Q: The target is a DUF6894 domain-containing protein from Methylobacterium.

Target sequence: MPRFFIDLHDGTELVRDKDGYDLPSLEAARSQAVKIMTRIAQGLSDRPGRQDYIAAVRDDAGVVRMRFRVSLDAGPVG

Starting minibinder: GKEIEVSKKERKKVKAKAKAFGDFGFLVEKMVLAYLAKDEKHAERYKKILKKIAPNIIPFIEKIMKELEEERKKEKQ

Predicted structure:
């Protein structure tokens, strides 16, 4: 079974995935990363300011195959 | 550092227990695996993310980490 690694960056620190996920395809890895990023987005508070998270999906050769960004920029307008 | 290997048996237990956290399970799994591997930096980084997005589950994760460490001690004897 192929293995993919999902690294997370919170705007300050990188959390490199050391163990990976055994997933049958790149499409399955995409779905896994979307689930993680969706939960991150739901957990972001309505606090003011900018909050960014980036997920990078790497294959077992170390190649980044996909990137995802969730951004919240909360504040008054005008 | 003094990282240690996490056995295949332990990885299976972590995966099973992490399922209780729904969609957070994938992050919980990584935090617990890092803890069992004695990789304090990675465990802390995953904990920071989880504290930001789901602080209420941290005590439950820590309970699982302690339970699995206790099981590891018993199996060494």
């Amino acid at each position: 079974m192929p293995r993919f690694f999902i690294d997370l960056h919170d705007g300050t620190e990188l959390v490199r995935d050391k163990d990976g996920y055994d997933l049958p395809s790149l499409e399955a890895a995409r779905s896994q990363a979307v689930k993680i990023m969706t939960r991150i987005a739901q957990g972001l508070s309505d606090r003011p300011g900018r909050q960014d998270y980036i997920a990078a999906v790497r294959d077992d050769a170390g190649v980044v195959r996909m990137r995802f960004r969730v951004s919240l920029d909360a504040g008054p307008v005008g | 550092g003094k990282e240690i290997e996490v056995s295949k048996k332990e990885r299976k237990k972590v995966k099973a227990k992490a399922k209780a956290f729904g969609d957070f399970g994938f992050l919980v799994e990584k935090m617990v695996l890092a803890y069992l591997a004695k990789d304090e930096k990675h465990a802390e980084r995953y904990k920071k993310i989880l504290k930001k997005i789901a602080p209420n589950i941290i005590p439950f994760i820590e309970k699982i980490m302690k339970e699995l460490e206790e099981e590891r001690k018993k199996e060494k004897q």

A: All structures here are computed, and each mutation's effect is inferred from the predicted interface rather than measured.

Q: Binder K30, in helix 2, forms a salt bridge with target D17, hydrogen-bonds to the G20 backbone and rests against Y21. Is K30N predicted to bind worse than its parent, the starting design?

A: Yes, far worse, so the parent stays. The mutant has no reliable placement on the target. Asparagine is shorter and uncharged, and probably cannot reproduce lysine's contacts with this target loop.

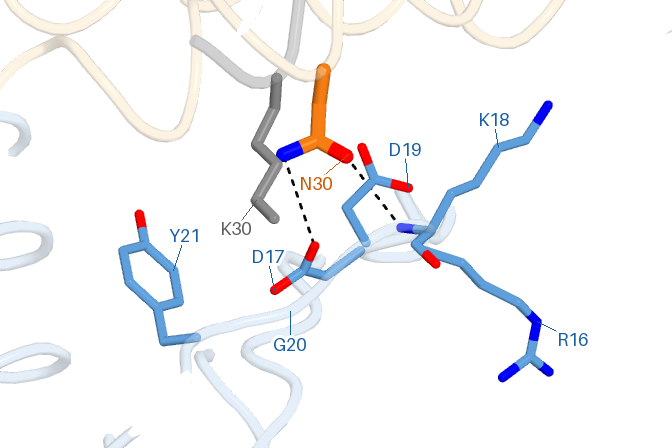
K30N near target residues R16 to Y21, with the old side chain in gray, the new one in orange and the target's residues in blue. Throughout, dashed lines are the polar contacts of just the one model drawn; the discussion ignores those that don't recur across predictions.

Q: Binder L33, also in helix 2, lies against target D19. Is L33V a predicted gain, loss or wash?

A: A wash, and leucine is kept. The smaller valine only grazes D19, which suggests that close packing here contributes little.

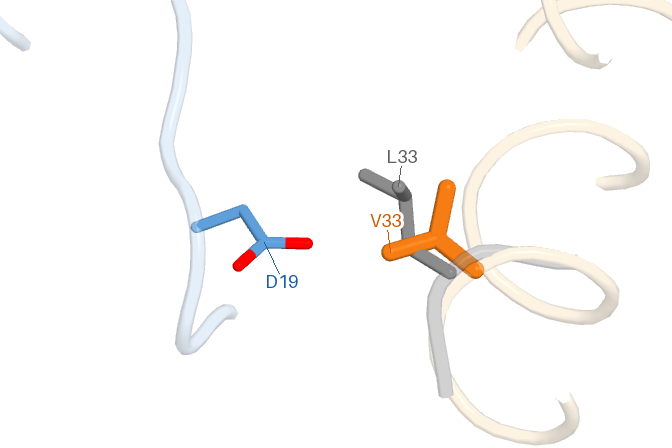
L33V beside target D19.

Q: In helix 3, binder I53 sits against I40 and G43 of the target's helix. How would you characterise the predicted outcome of I53Y?

A: Severely impaired binding, and the mutation is dropped. The modelled complex is too uncertain to assign contacts. A bulky ring with a polar hydroxyl may fit poorly where the two helices meet.

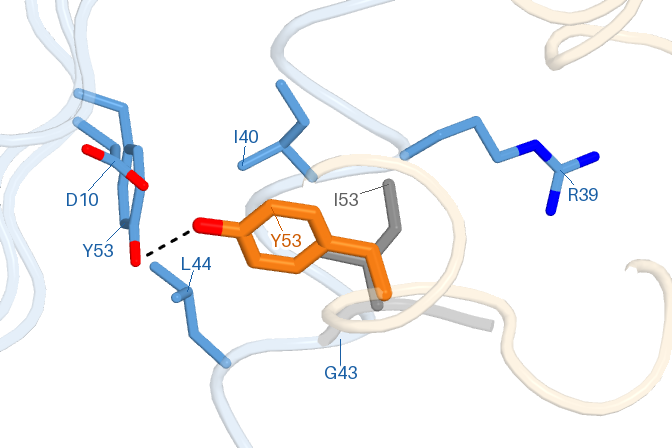
I53Y among target D10, R39, I40, G43, L44 and Y53.

Q: Binder L27, in helix 2, only brushes target L8 and I36. Is L27V a predicted improvement or a regression?

A: A large regression, so leucine stays. No dependable binding arrangement emerges, and leucine's faint contacts don't explain so big a loss. Valine branches close to the backbone and suits helices less well, so it might disturb the binder's own structure.

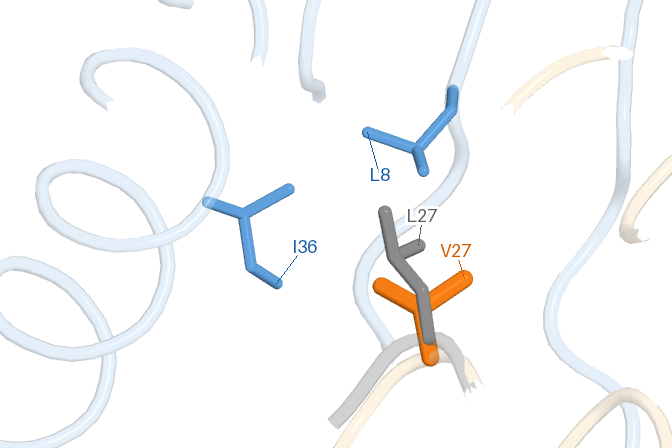
L27V near target L8 and I36.

Q: Back at binder I53, against target I40 and G43, would I53L be expected to strengthen the grip?

A: No, the predicted grip weakens, and isoleucine remains. Leucine still meets I40 and G43. Elsewhere, binder H42, K48 and I49 gain packing against target R16, E13 and D10 respectively, while binder K52 leaves target Y53. The different branching may shift how helix 3 sits.

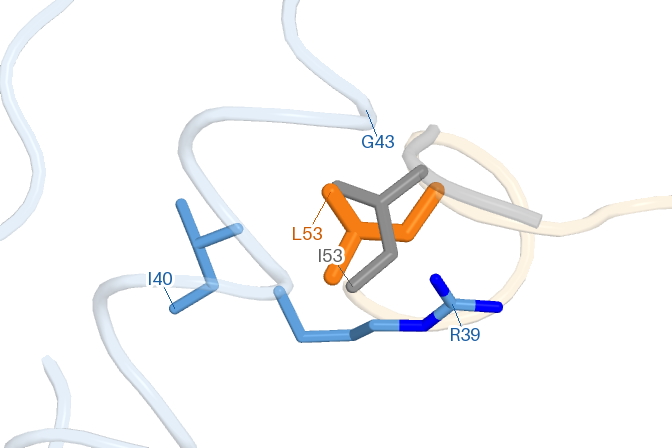
I53L with target R39, I40 and G43.

Q: Binder Y46, in helix 3, rests on target V15. Is the Y46K mutant predicted to bind worse than the parent?

A: Yes, much worse, and it is set aside. Its position on the target is uncertain. The aromatic ring probably gives the nonpolar valine a broad surface that a flexible, charged lysine cannot supply.

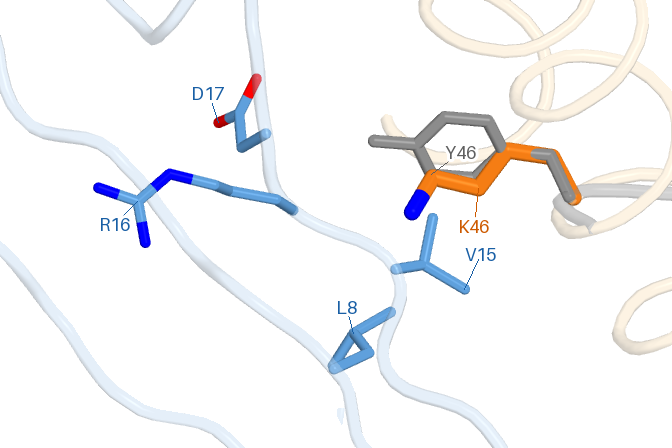
Y46K overlaid on the parent's pose, with target L8, V15, R16 and D17.

Q: L33Y puts a ring where the binder's leucine touches target D19. In the prediction, is that a gain, loss or wash?

A: A wash, so the parent is unchanged. Tyrosine also lies against D19, binder F26 gains a backbone hydrogen bond to target Y21, and binder K30 adds packing with target D17. Since both valine and tyrosine match leucine, this position seems tolerant of size.

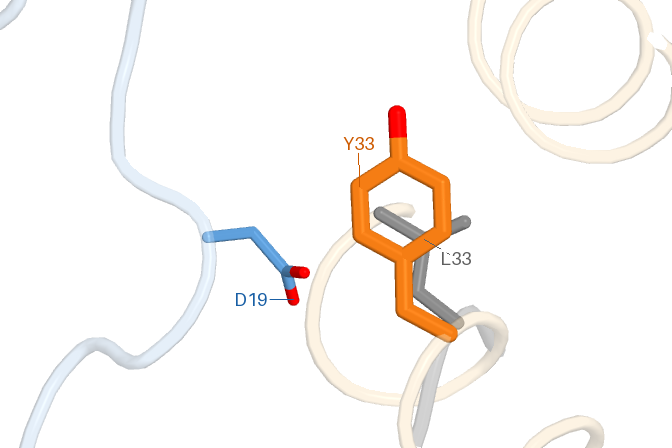
L33Y beside target D19.

Q: K30L replaces the binder lysine that engages target D17, G20 and Y21. Characterise the predicted outcome.

A: Greatly impaired binding, and lysine is retained. The mutant finds no convincing docked position. Leucine could in principle pack against a tyrosine, but it offers neither a charge for D17 nor a side-chain hydrogen bond for G20, which likely explains the loss.

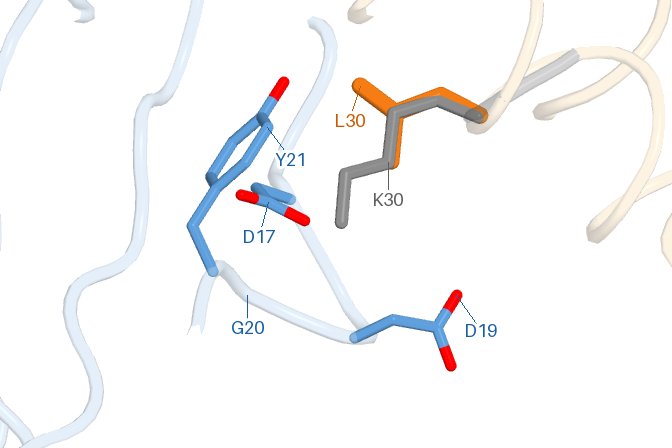
K30L overlaid on the parent's pose, with target D17, D19, G20 and Y21.

Q: Binder I49, in helix 3, contacts the target's strand residues L8 and Y53. Is I49M an improvement or a regression in predicted binding?

A: A regression, so isoleucine stays. Methionine keeps target L8 but trades Y53 for V15. Binder K52 also loses target Y53 and forms a salt bridge with target D10. The compact, branched isoleucine may seat the helix on these strands better than flexible methionine does.

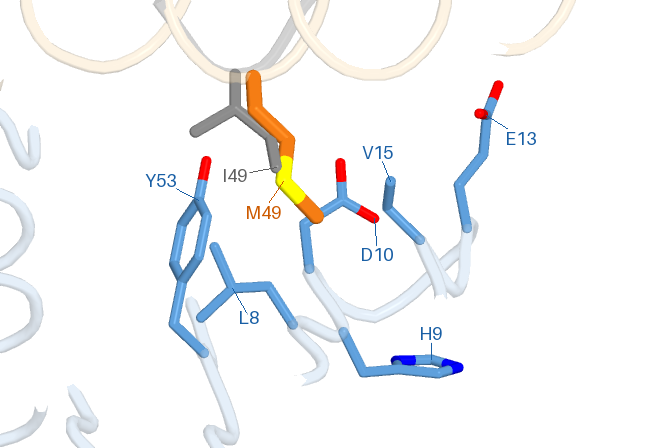
I49M among target L8, H9, D10, E13, V15 and Y53.

Q: K30M puts an unbranched side chain where the binder's lysine reaches target D17, G20 and Y21. Would it strengthen the modelled grip?

A: No, predicted binding weakens sharply, and the parent stands. No contacts can be read with confidence. Methionine approximates lysine's shape, so the missing charged amino group is the likeliest cause, as with asparagine and leucine.

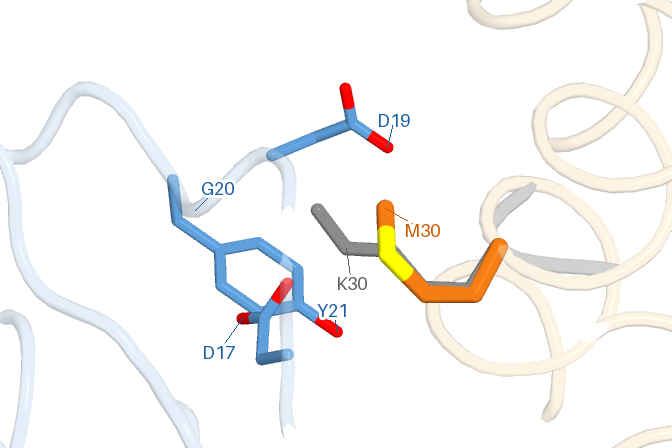
K30M overlaid on the parent's pose, with target D17, D19, G20 and Y21.

Q: Binder R45, in helix 3, makes a salt bridge with target E13 and leans on V15. Is R45Y predicted to bind worse than the parent?

A: Yes, worse, and arginine is kept. Tyrosine hydrogen-bonds to the backbone of target L8 and E13 and lies against D10, E13 and V15. However, the salt bridge is gone, and binder K52 loses target Y53. The new contacts apparently do not make up for those losses.

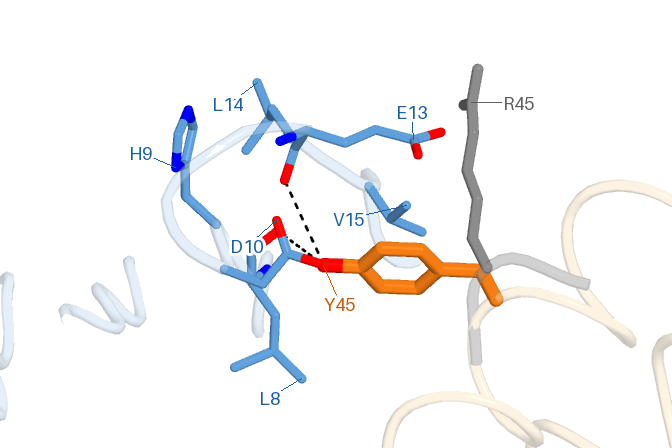
R45Y with target L8, H9, D10, E13, L14 and V15.

Q: Binder E3, in a loop, forms a salt bridge with target K18. Does E3W come out as a gain, loss or wash?

A: A predicted loss, so glutamate stays. Tryptophan makes only glancing contact with K18, and binder K52 again parts from target Y53. The target's lysine probably gets more from an opposite charge here than from a large ring.

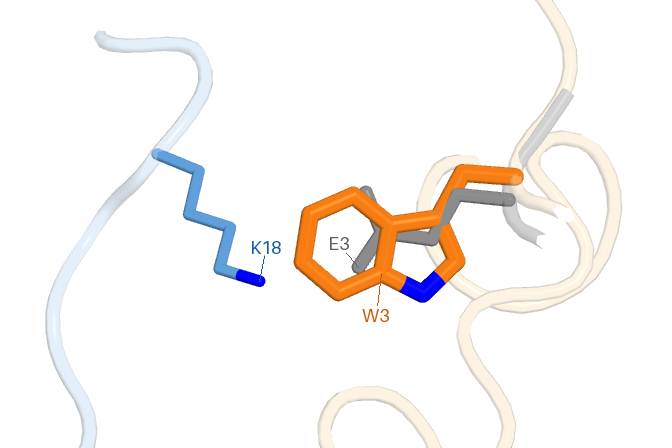
E3W beside target K18.

Q: Binder F24, in helix 2, lies against R39 of the target's helix. How would you describe the predicted outcome of F24E?

A: Improved binding, and this mutant becomes the parent. Glutamate keeps the packing with R39 and adds a salt bridge to it, while binder I53 gains a backbone hydrogen bond to the same arginine. Matching its positive charge without giving up the contact likely accounts for the gain.

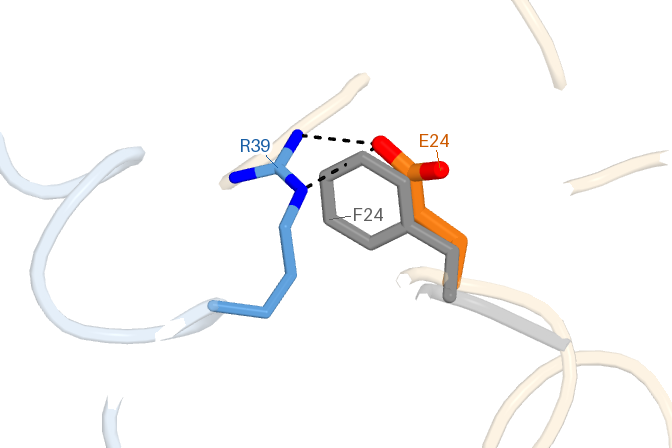
F24E beside target R39.

Q: Binder I53 now has that backbone bond to target R39 as well as its packing with I40 and G43. Is I53Y a predicted improvement or a regression over the F24E parent?

A: A regression, and it is not kept. The new tyrosine meets target R39 and I40 but loses G43 and the backbone bond. Binder D23 loses target R39 and binder I49 loses target Y53, although binder R45 gains a hydrogen bond to the target's L14 backbone. The ring again seems a poor fit for a site that prefers isoleucine's shape.

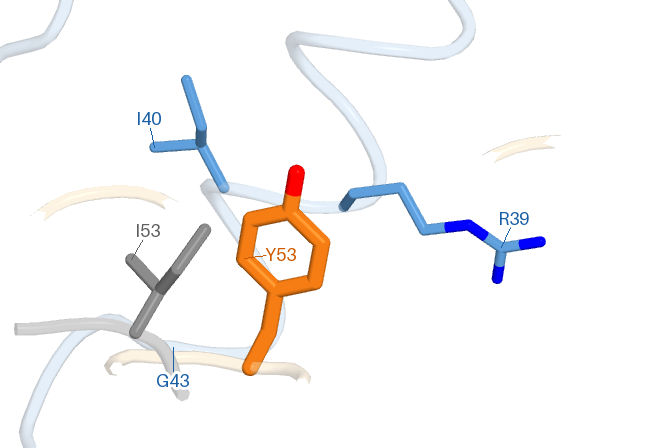
I53Y with target R39, I40 and G43.

Q: Binder H42, in helix 3, hydrogen-bonds to the backbone of target R16 and rests against R16 and K18. Would H42D strengthen the grip?

A: Yes, predicted binding is stronger, and the parent becomes F24E/H42D. Aspartate gives up the R16 contacts, but touches target V15 and forms a salt bridge with K18. A charge pair with this loop is plausibly worth more than histidine's contacts.

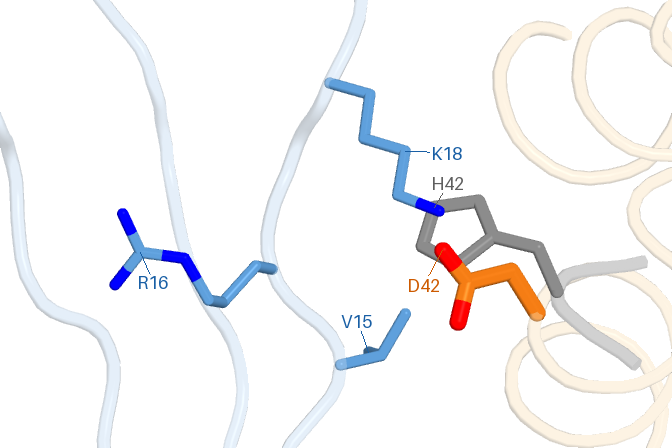
H42D with target V15, R16 and K18.

Q: In this parent, binder K30 still pairs with target D17, bonds to the G20 backbone and lies along D17 and Y21. Is K30M here a predicted gain, loss or wash?

A: A large loss, so lysine stays. Once more the binder cannot be placed reliably. The gains at binder positions 24 and 42 do not appear to replace what lysine's charged tip provides.

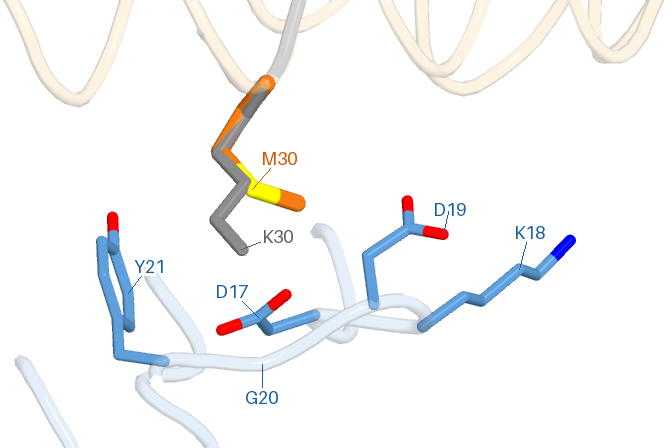
K30M overlaid on the parent's pose, with target residues D17 to Y21.

Q: D42R reverses the charge of the binder aspartate that touches target V15 and pairs with K18. Characterise the predicted outcome.

A: Improved binding, and the mutation is carried forward. Arginine lies against target V15 and K18 and forms a salt bridge with D19, despite bringing a positive charge near K18. Binder R45 gains a hydrogen bond to the target's L14 backbone, and binder K52 gains contact with target Y53. This target loop offers both charges, which may be why both substitutions improve on histidine. Arginine's longer reach and added packing probably outweigh the repulsion.

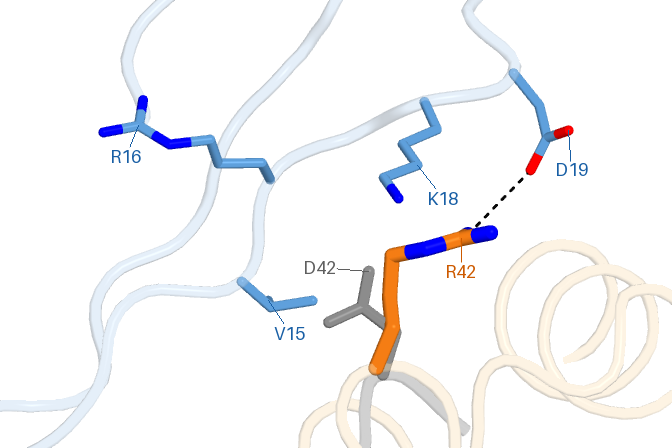
D42R with target V15, R16, K18 and D19.

Q: Which design is best overall?

A: The one carrying F24E/H42R relative to the start. It is predicted to bind far better than the starting design, and its interface is modelled with confidence.

Final sequence: GKEIEVSKKERKKVKAKAKAFGDEGFLVEKMVLAYLAKDEKRAERYKKILKKIAPNIIPFIEKIMKELEEERKKEKQ

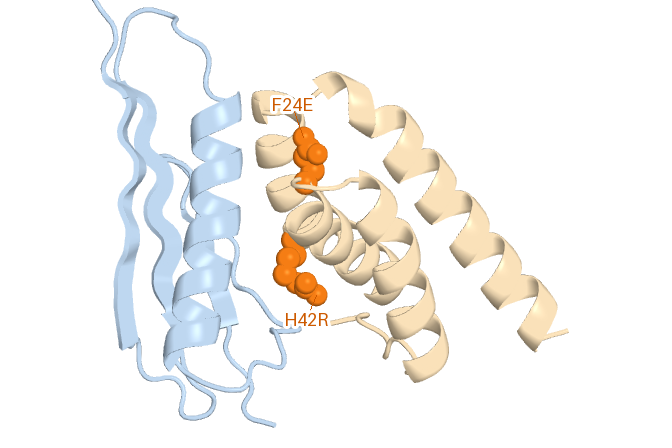
The whole final complex, with the target in pale blue, the binder in pale orange and the F24E/H42R side chains as orange spheres.

Q: What does this target want from a binder?

A: The predictions favor well-placed charges around closely fitted nonpolar contacts. Along the target's loop, they favor lysine at binder position 30 for target D17, G20 and Y21, arginine at 45 for target E13, and glutamate at 3 for target K18. Binder position 42 does better with a salt-bridging side chain, with arginine reaching target D19 ahead of aspartate pairing with K18. Facing the target's helix, glutamate at binder position 24 complements target R39.

For packing, they favor binder Y46 over target V15, binder I49 against target L8 and Y53, and binder I53 against target I40 and G43. Binder L27 is worth keeping despite its light contact, whereas position 33 accepts valine or tyrosine without benefit.

They disfavor uncharged replacements for binder K30, aromatic rings in place of E3, R45 or I53, and lysine in place of Y46. Even the conservative binder mutations L27V, I49M and I53L weaken predicted binding, so side-chain shape appears to matter as well as hydrophobicity.